Engineer: How does a small protein grip a helical surface where greasy and aromatic side chains sit among polar ones, which need new partners if they lose their water? The target is the HTH-type transcriptional repressor KstR2 from Bacillota, and the design is a 72-residue minibinder.

Target sequence: MKNNDVKLTNRDLQAIERRSQLLESAKELFAANGYHATTTRQITKNIGMADGLIYHYFPEGKKQILDIIIKEFVDDRWIQLEKDISEVTCDISLQEILFRLGNIIFKYIGNDKNILVILLREQNILSEEYTNTFNNHIKKVIYKTELILKEKAEKNEIKAFDFFMMANQFWSAIYTYILQNTLFGEKNLYSVSKEVYLEQIINYTQMTWKK

Starting binder: GRIELPRFMQLFFFLWFWADPETAEEARREFDREFARAMKNADPESREKIRILYPILRERLDGLVRRRRRRR

The predicted pose of the binder on its target:
């Protein structure tokens, strides 16, 4: 018996690709039309796949698909996000720290408009358990920012204010941009790119934290 | 000039994550006051976008208030 795991055939890779295509098609249609209005037939037709083939990949239909999409967003994505945040060190400038933190949030959260639209359109689409998990992820990010600000204040780089409120001020600015960009795209209330917005908010925020 | 955030949106995110049961109803009233101020002060283009945002955000805050009442 070989020491290696079973290797994937070309048919296995094609099946993985088709499964991924179905998930993306469903995410697009849930965002565009709503979860309840979307049928499995629409999901398969959207990518030119035969009706009913979806049940081969997802025996429980669109409910299973939704659960997979939500779990990836609430669990898997936030694990990677938190790992990237944990690698941001305090031995660089506060401006560079905030720039890296903001870009991590844009990378994992701000660039997936379909999941954000689904969450905005569908009241209570998250279970209470997933809502709590999601909120706890947000609180962890804010808390880690508080610790960074505290360290910078201890080194006399900024004033020692309420670090919770300072962190929340920064993150509220980021979350607000993501919401408006999701709803209005490039014609959002700020009319600037995420990169320009992040630079300006960091500059503005740091001015309020200095003497 | 500078980019300034609508205060009612900043308040929404703060209240959503941090409001406790004792302050949830007052928090909702403060959100409504800040929305009204944003509408009064906004230019016509911004006012339309703010008008679209309000019902989306308010419904979520209404849900928060209902959940916190049930915990009593």

Analyst: All structures and binding effects here are computed estimates, which only experiments could confirm. The starting binder has no reliable placement on the target.

Engineer: Then Ile56, in binder helix 3, has no contacts we can trust. Does Ile56Val reduce binding?

Analyst: Yes, it is predicted to. The placement stays uncertain, so contacts cannot explain why. The starting design remains the current lead.

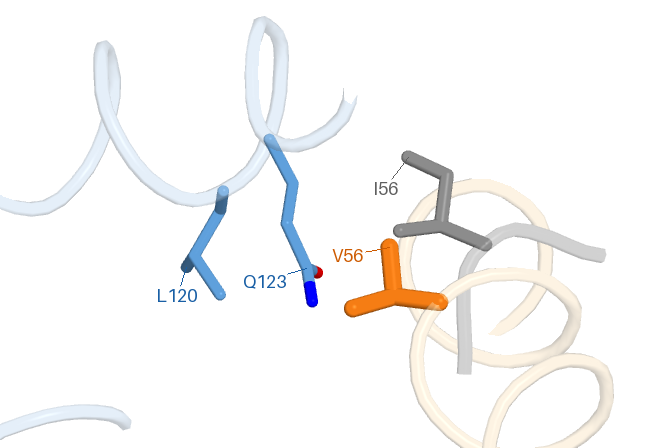
Ile56Val near target Leu120 and Gln123, with the old binder laid onto the new pose, the old side chain gray, the new one orange and target residues blue. Throughout, dashed lines are the polar contacts of just the one model drawn; the text follows the consensus of the predictions, so the two can differ.

Engineer: Leu57, next along that helix, also has no dependable partner. Is Leu57Phe affinity-enhancing, affinity-reducing or affinity-neutral?

Analyst: Affinity-reducing, by prediction. This candidate finds no convincing position either, leaving the cause unclear, and it is dropped.

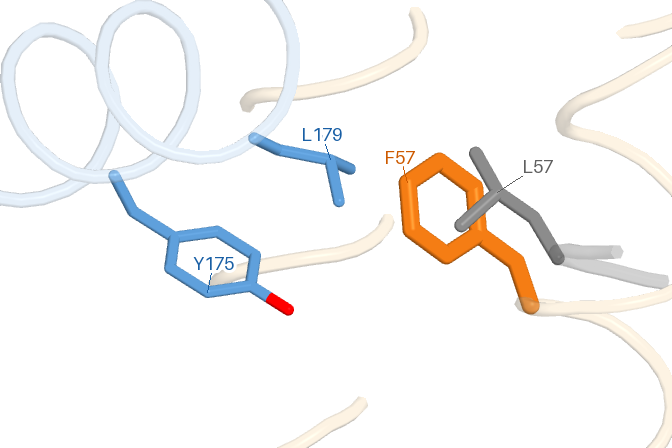
Leu57Phe with target Tyr175 and Leu179.

Engineer: The contacts of Lys49, also in binder helix 3, are equally uncertain. Sort Lys49Gln: stronger binder, weaker binder or no change.

Analyst: A stronger predicted binder, and now the current lead. Gln49 rests against target Phe184, Asn188 and Leu189 and hydrogen-bonds to the backbone of Lys187 and Leu189. A neutral amide can both donate and accept hydrogen bonds, which probably suits this loop better than lysine's positive charge.

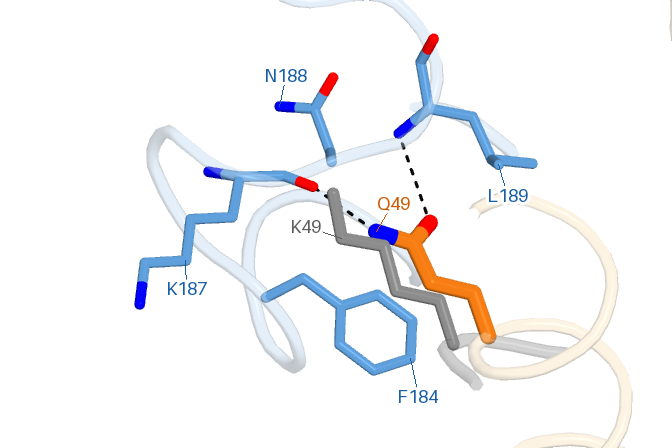
Lys49Gln with target Phe184, Lys187, Asn188 and Leu189.

Engineer: Phe12, in binder helix 1, makes no consistent contact. Before I order Phe12His, does it hurt binding?

Analyst: No, it is expected to help, so it joins Lys49Gln in the current lead. His12 hydrogen-bonds to target Tyr175, which a phenylalanine ring cannot do, and that may explain the gain. Binder Leu5 also shifts from target Thr176 to Ile201, and binder Met9 gains target Leu179 and Gln180. Binder Phe17 leaves target Tyr175, while binder Arg60 loses its hydrogen bond to the backbone of target Leu120.

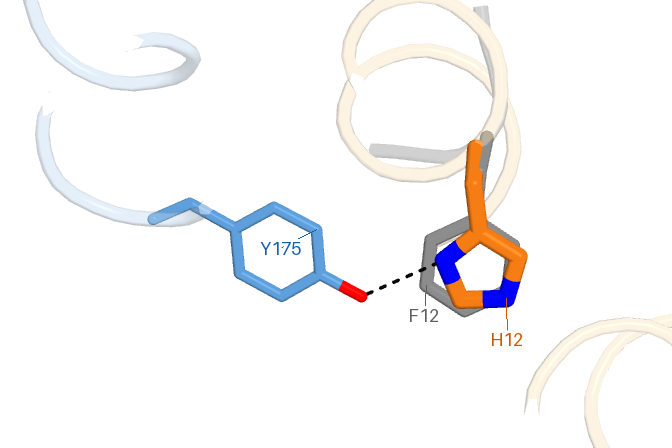
Phe12His with target Tyr175.

Engineer: Ser46, in binder helix 3, only grazes target Leu189. Does Ser46Ala reduce binding?

Analyst: No, predicted binding holds. Alanine grazes the same residue, suggesting the hydroxyl adds little, although binder Phe13 loses touch with target Asn168. The current lead keeps serine.

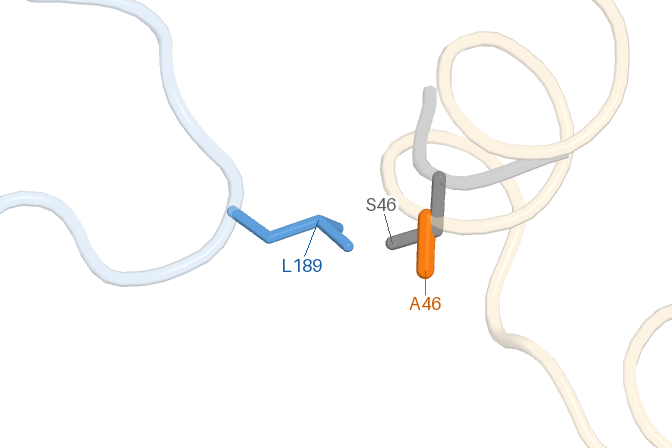
Ser46Ala with target Leu189.

Engineer: Binder His12 has that hydrogen bond to target Tyr175. How would you categorise His12Arg?

Analyst: Strongly affinity-reducing in the predictions, with no reliable placement left. Arginine is long and charged, and probably cannot reproduce the compact ring's bonding geometry. Histidine stays.

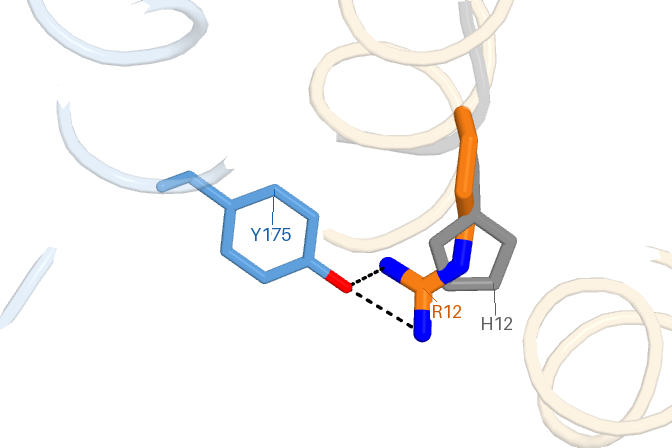
His12Arg with target Tyr175.

Engineer: Arg67, in binder helix 3, brushes target Glu128. Which bin takes Arg67Asn: stronger, weaker or no change?

Analyst: No real change in modelled binding. Asn67 has no lasting contact, so the glancing encounter between opposite charges seems to contribute little. The replacement is not kept.

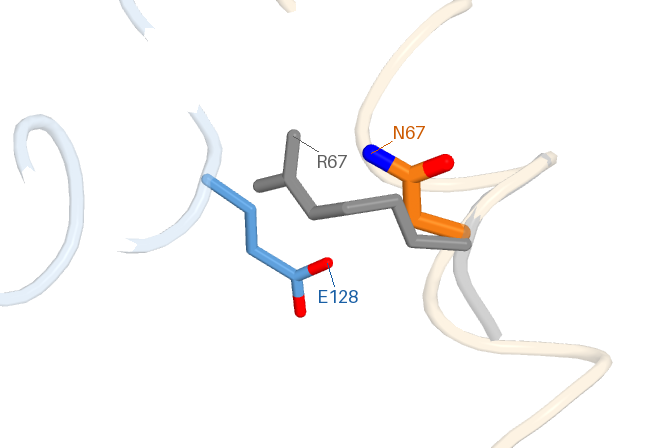
Arg67Asn with target Glu128.

Engineer: Glu59, in binder helix 3, lies against target Gln123. Before Glu59Ser goes on the order sheet, does it hurt?

Analyst: No, it is predicted to be essentially neutral. Serine hydrogen-bonds to Gln123, perhaps making up for the lost packing. The current lead is unchanged.

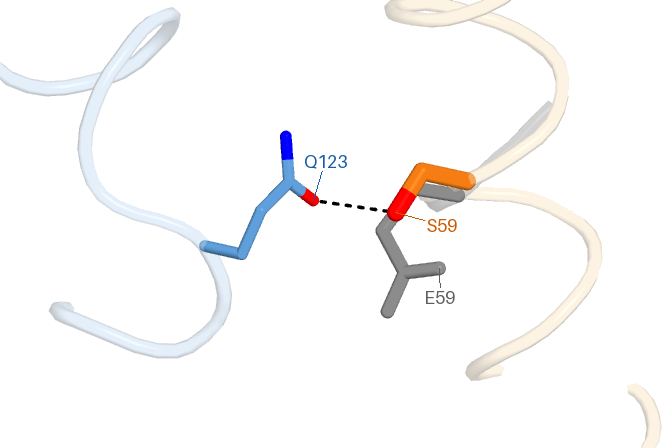
Glu59Ser with target Gln123.

Engineer: So binder Glu59 still leans on target Gln123. Does Glu59Leu reduce binding?

Analyst: Yes, computed binding falls. Leucine still meets Gln123, but binder Leu5 loses target Ile201. Since glutamate and serine both serve, this spot beside an amide may prefer a polar side chain. Glutamate stays.

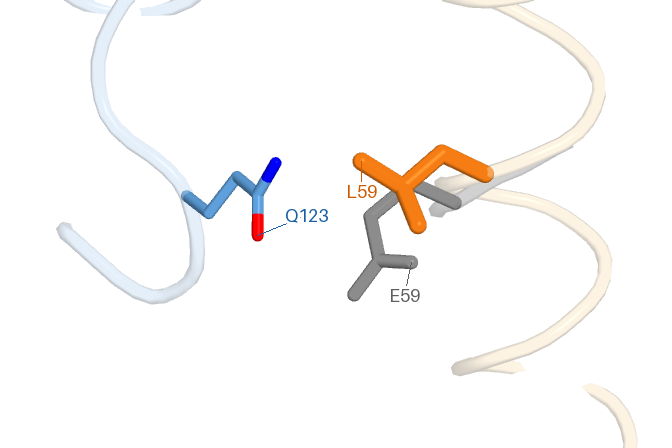
Glu59Leu with target Gln123.

Engineer: Phe14, in binder helix 1, sits against target Phe164 and Met165. Is Phe14Ile enhancing, reducing or neutral?

Analyst: It reduces predicted affinity and is set aside. Ile14 only skims target Met165 and Asn168. Binder Leu5 loses target Ile201, binder Phe13 loses target Asn168, and binder Gln10 loses its hydrogen bond to target Ser172. The shorter, branched side chain probably cannot reach as the ring does, loosening neighbouring contacts.

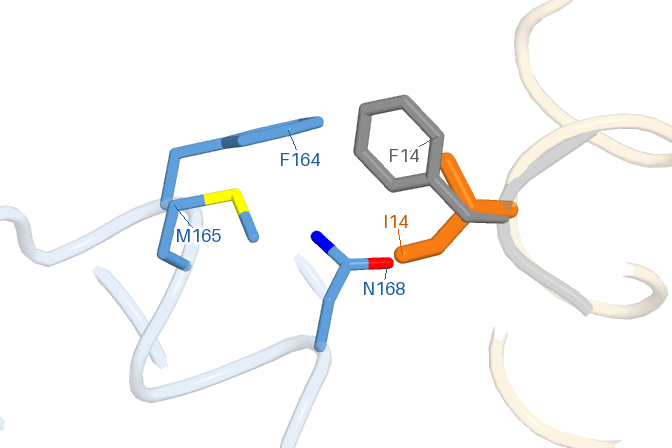
Phe14Ile with target Phe164, Met165 and Asn168.

Engineer: Arg60, in binder helix 3, now has no persistent partner. Sort Arg60Ala: stronger, weaker or no change.

Analyst: No appreciable change is predicted. Alanine just brushes target Gln123, and the long side chain appears dispensable here. The current lead stands.

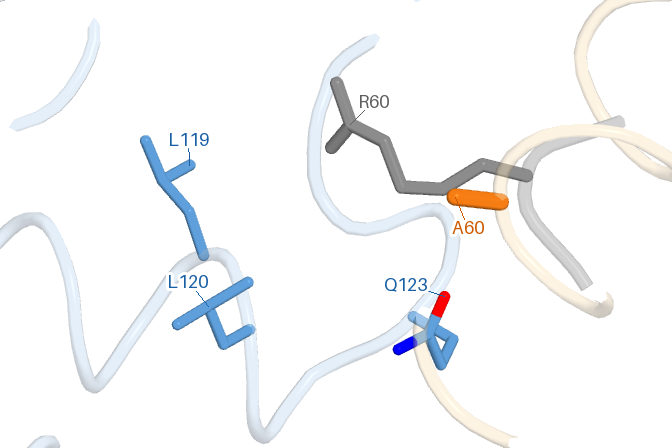
Arg60Ala with target Leu119, Leu120 and Gln123.

Engineer: In binder helix 3, Glu45 grazes target Lys187 and Ile56 rests on target Leu183. Before I order Glu45Lys/Ile56Gln, does it hurt binding?

Analyst: Yes, predicted binding suffers, and neither is kept. Lys45 lightly contacts target Lys187 and Asn188, Gln56 only skims target Leu120, Gln123 and Leu183, and binder Gln10 loses its bond to target Ser172. Lost hydrophobic packing or repulsion between lysines could be responsible, but this candidate cannot separate them.

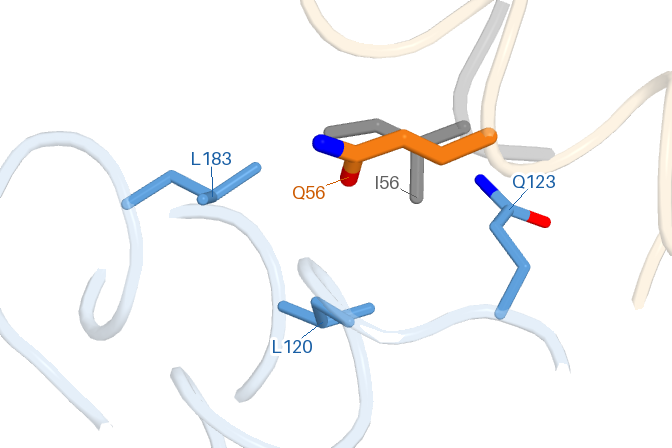
Ile56Gln with target Leu120, Gln123 and Leu183.

Engineer: In binder helix 1, Leu5 contacts target Ala173 and Ile201. Binder Phe17 lies against target Asn135, Ile138 and Lys139, with a backbone hydrogen bond to that lysine. Does Leu5Asp/Phe17Leu reduce binding?

Analyst: Yes, predicted binding drops sharply, and the placement becomes unreliable. A charge among nonpolar neighbours could be costly, as could removing the ring. Neither is carried forward.

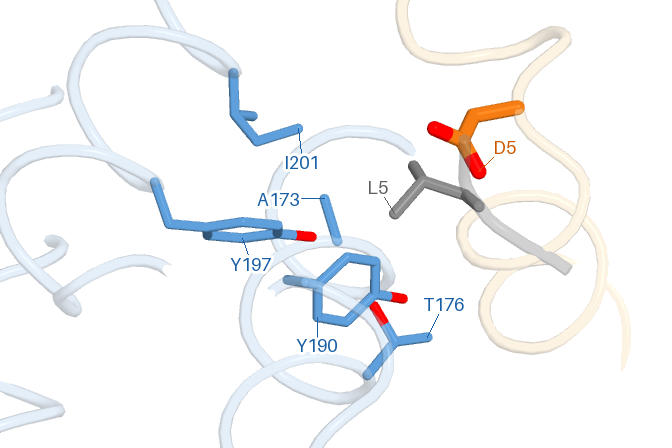
Leu5Asp, with the candidate laid onto the earlier design's pose, near target Ala173, Thr176, Tyr190, Tyr197 and Ile201.

Engineer: Phe13, in binder helix 1, nestles among target Ile142, Asn168, Trp171, Ser172 and Tyr175. Categorise Phe13Leu.

Analyst: Strongly affinity-reducing, as modelled, with no trustworthy bound arrangement. Leucine is hydrophobic too, so this pocket probably needs the size and flat face of a ring. Phenylalanine stays.

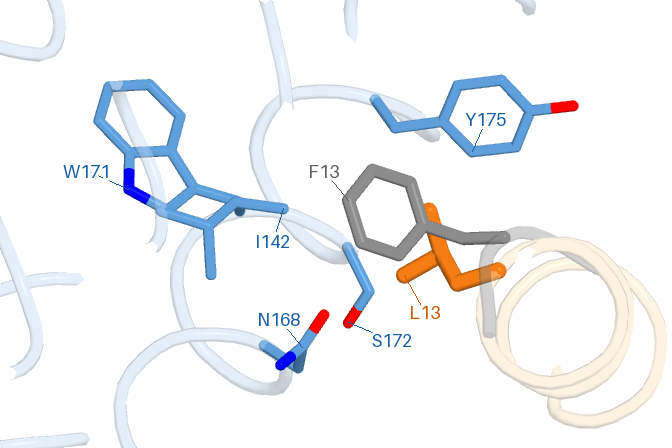
Phe13Leu, with the candidate laid onto the earlier design's pose, near target Ile142, Asn168, Trp171, Ser172 and Tyr175.

Engineer: Binder Phe17 still lies against target Asn135, Ile138 and Lys139, and binder Leu57 touches target Leu179. Which bin takes Phe17Leu/Leu57Tyr?

Analyst: Weaker predicted binder, so the current lead stands. Both new residues keep those partners, but the backbone hydrogen bond to Lys139 disappears. Binder Ile3 loses target Tyr197 and Gln200, and binder Leu5 trades target Ala173 for Leu189. Binder Trp16 and Glu45 gain target Phe134 and Leu189, respectively. The lost bond may matter, though neither replacement is isolated. Leu17 allows a defined pose here, which hints that Asp5 contributes to the collapse of Leu5Asp/Phe17Leu.

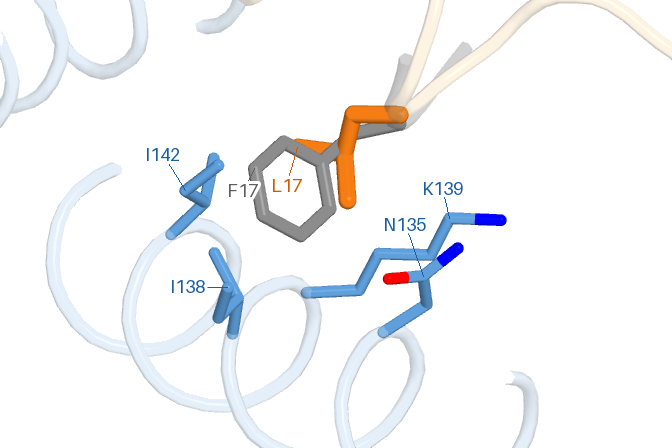
Phe17Leu with target Asn135, Ile138, Lys139 and Ile142.

Engineer: Trp18, in binder helix 1, covers target Lys139, Ile142, Phe164 and Asn168, and hydrogen-bonds to that asparagine. Before I order Trp18Gly, does it hurt?

Analyst: Yes, binding is expected to suffer badly. Glycine retains only a faint contact with target Phe164. Binder Gln10 loses its bond to target Ser172, and binder Phe17 its backbone bond to target Lys139. Removing the indole likely leaves a gap, and glycine may also loosen the helix. Tryptophan stays.

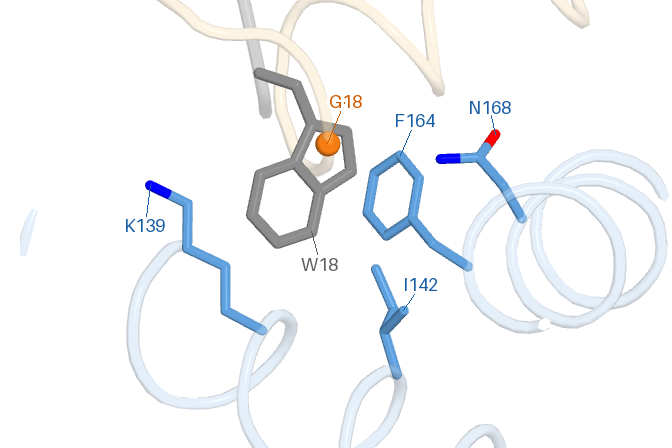
Trp18Gly with target Lys139, Ile142, Phe164 and Asn168.

Engineer: Met9, in binder helix 1, rests on target Thr176, Leu179 and Gln180, while binder Arg60 has no regular partner. Does Met9Tyr/Arg60Lys reduce binding?

Analyst: No, it greatly increases predicted binding, and both enter the current lead. Tyr9 keeps methionine's partners and adds a hydrogen bond to Gln180, while Lys60 merely brushes target Gln123 and Asn135. Binder His12 now also presses against target Tyr175, and binder Trp16 against target Gln123. Binder Leu5 moves from target Ala173 to Leu189, and binder Ile3 releases target Tyr197 and Gln200. A ring tipped with a hydroxyl plausibly suits this partly polar patch, but the gain belongs to the pair, since neither replacement appears alone.

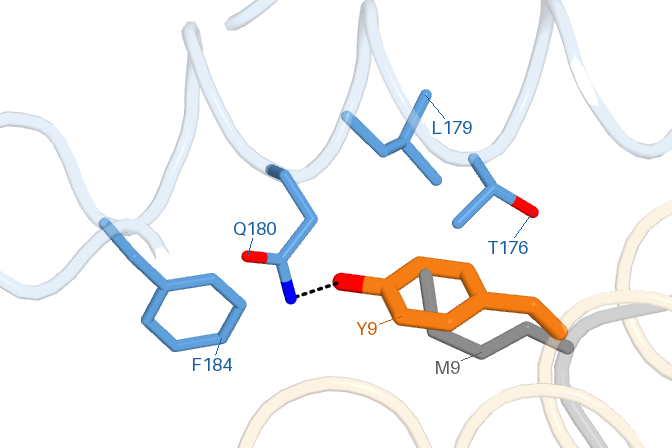
Met9Tyr with target Thr176, Leu179, Gln180 and Phe184.

Engineer: Which design comes out best overall?

Analyst: The one carrying Met9Tyr/Phe12His/Lys49Gln/Arg60Lys. It is predicted to bind far better than the start, with a confidently modelled interface.

Final binder: GRIELPRFYQLHFFLWFWADPETAEEARREFDREFARAMKNADPESREQIRILYPILREKLDGLVRRRRRRR

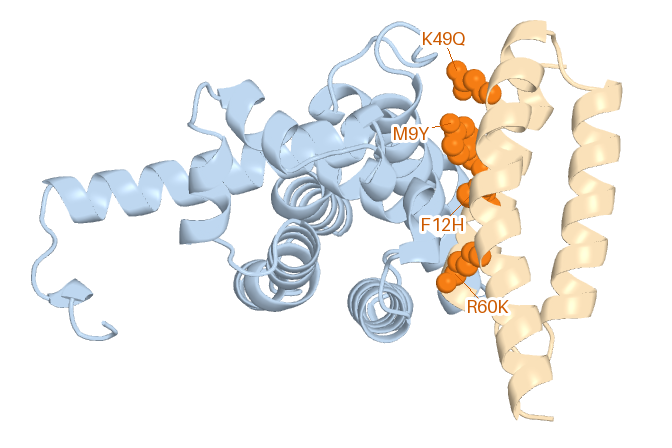
The whole final complex, with the target pale blue, the binder pale orange and side chains that differ from the start as orange spheres.

Engineer: What does this target want from a binder?

Analyst: The predictions favor an aromatic helix 1 with well-placed hydrogen-bonding groups. Binder Phe13 fills the pocket by target Trp171 and Tyr175, binder Phe14 and Trp18 meet target Phe164, and binder His12 bonds to target Tyr175. With less direct evidence, they also favor binder Tyr9 against target Gln180, and binder Trp16 and Phe17 around target Asn135.

On binder helix 3, they favor an amide at 49 for the target's loop backbone, a polar residue at 59, and probably isoleucine at 56 against target Leu120 and Leu183. Binder positions 46, 60 and 67 tolerate the single replacements tried, even though Arg67 forms a salt bridge with target Glu128 in the final model. The predictions argue against removing the rings at binder positions 13, 14 and 18, against arginine at 12 or leucine at 59 and, more tentatively, against a negative charge at 5.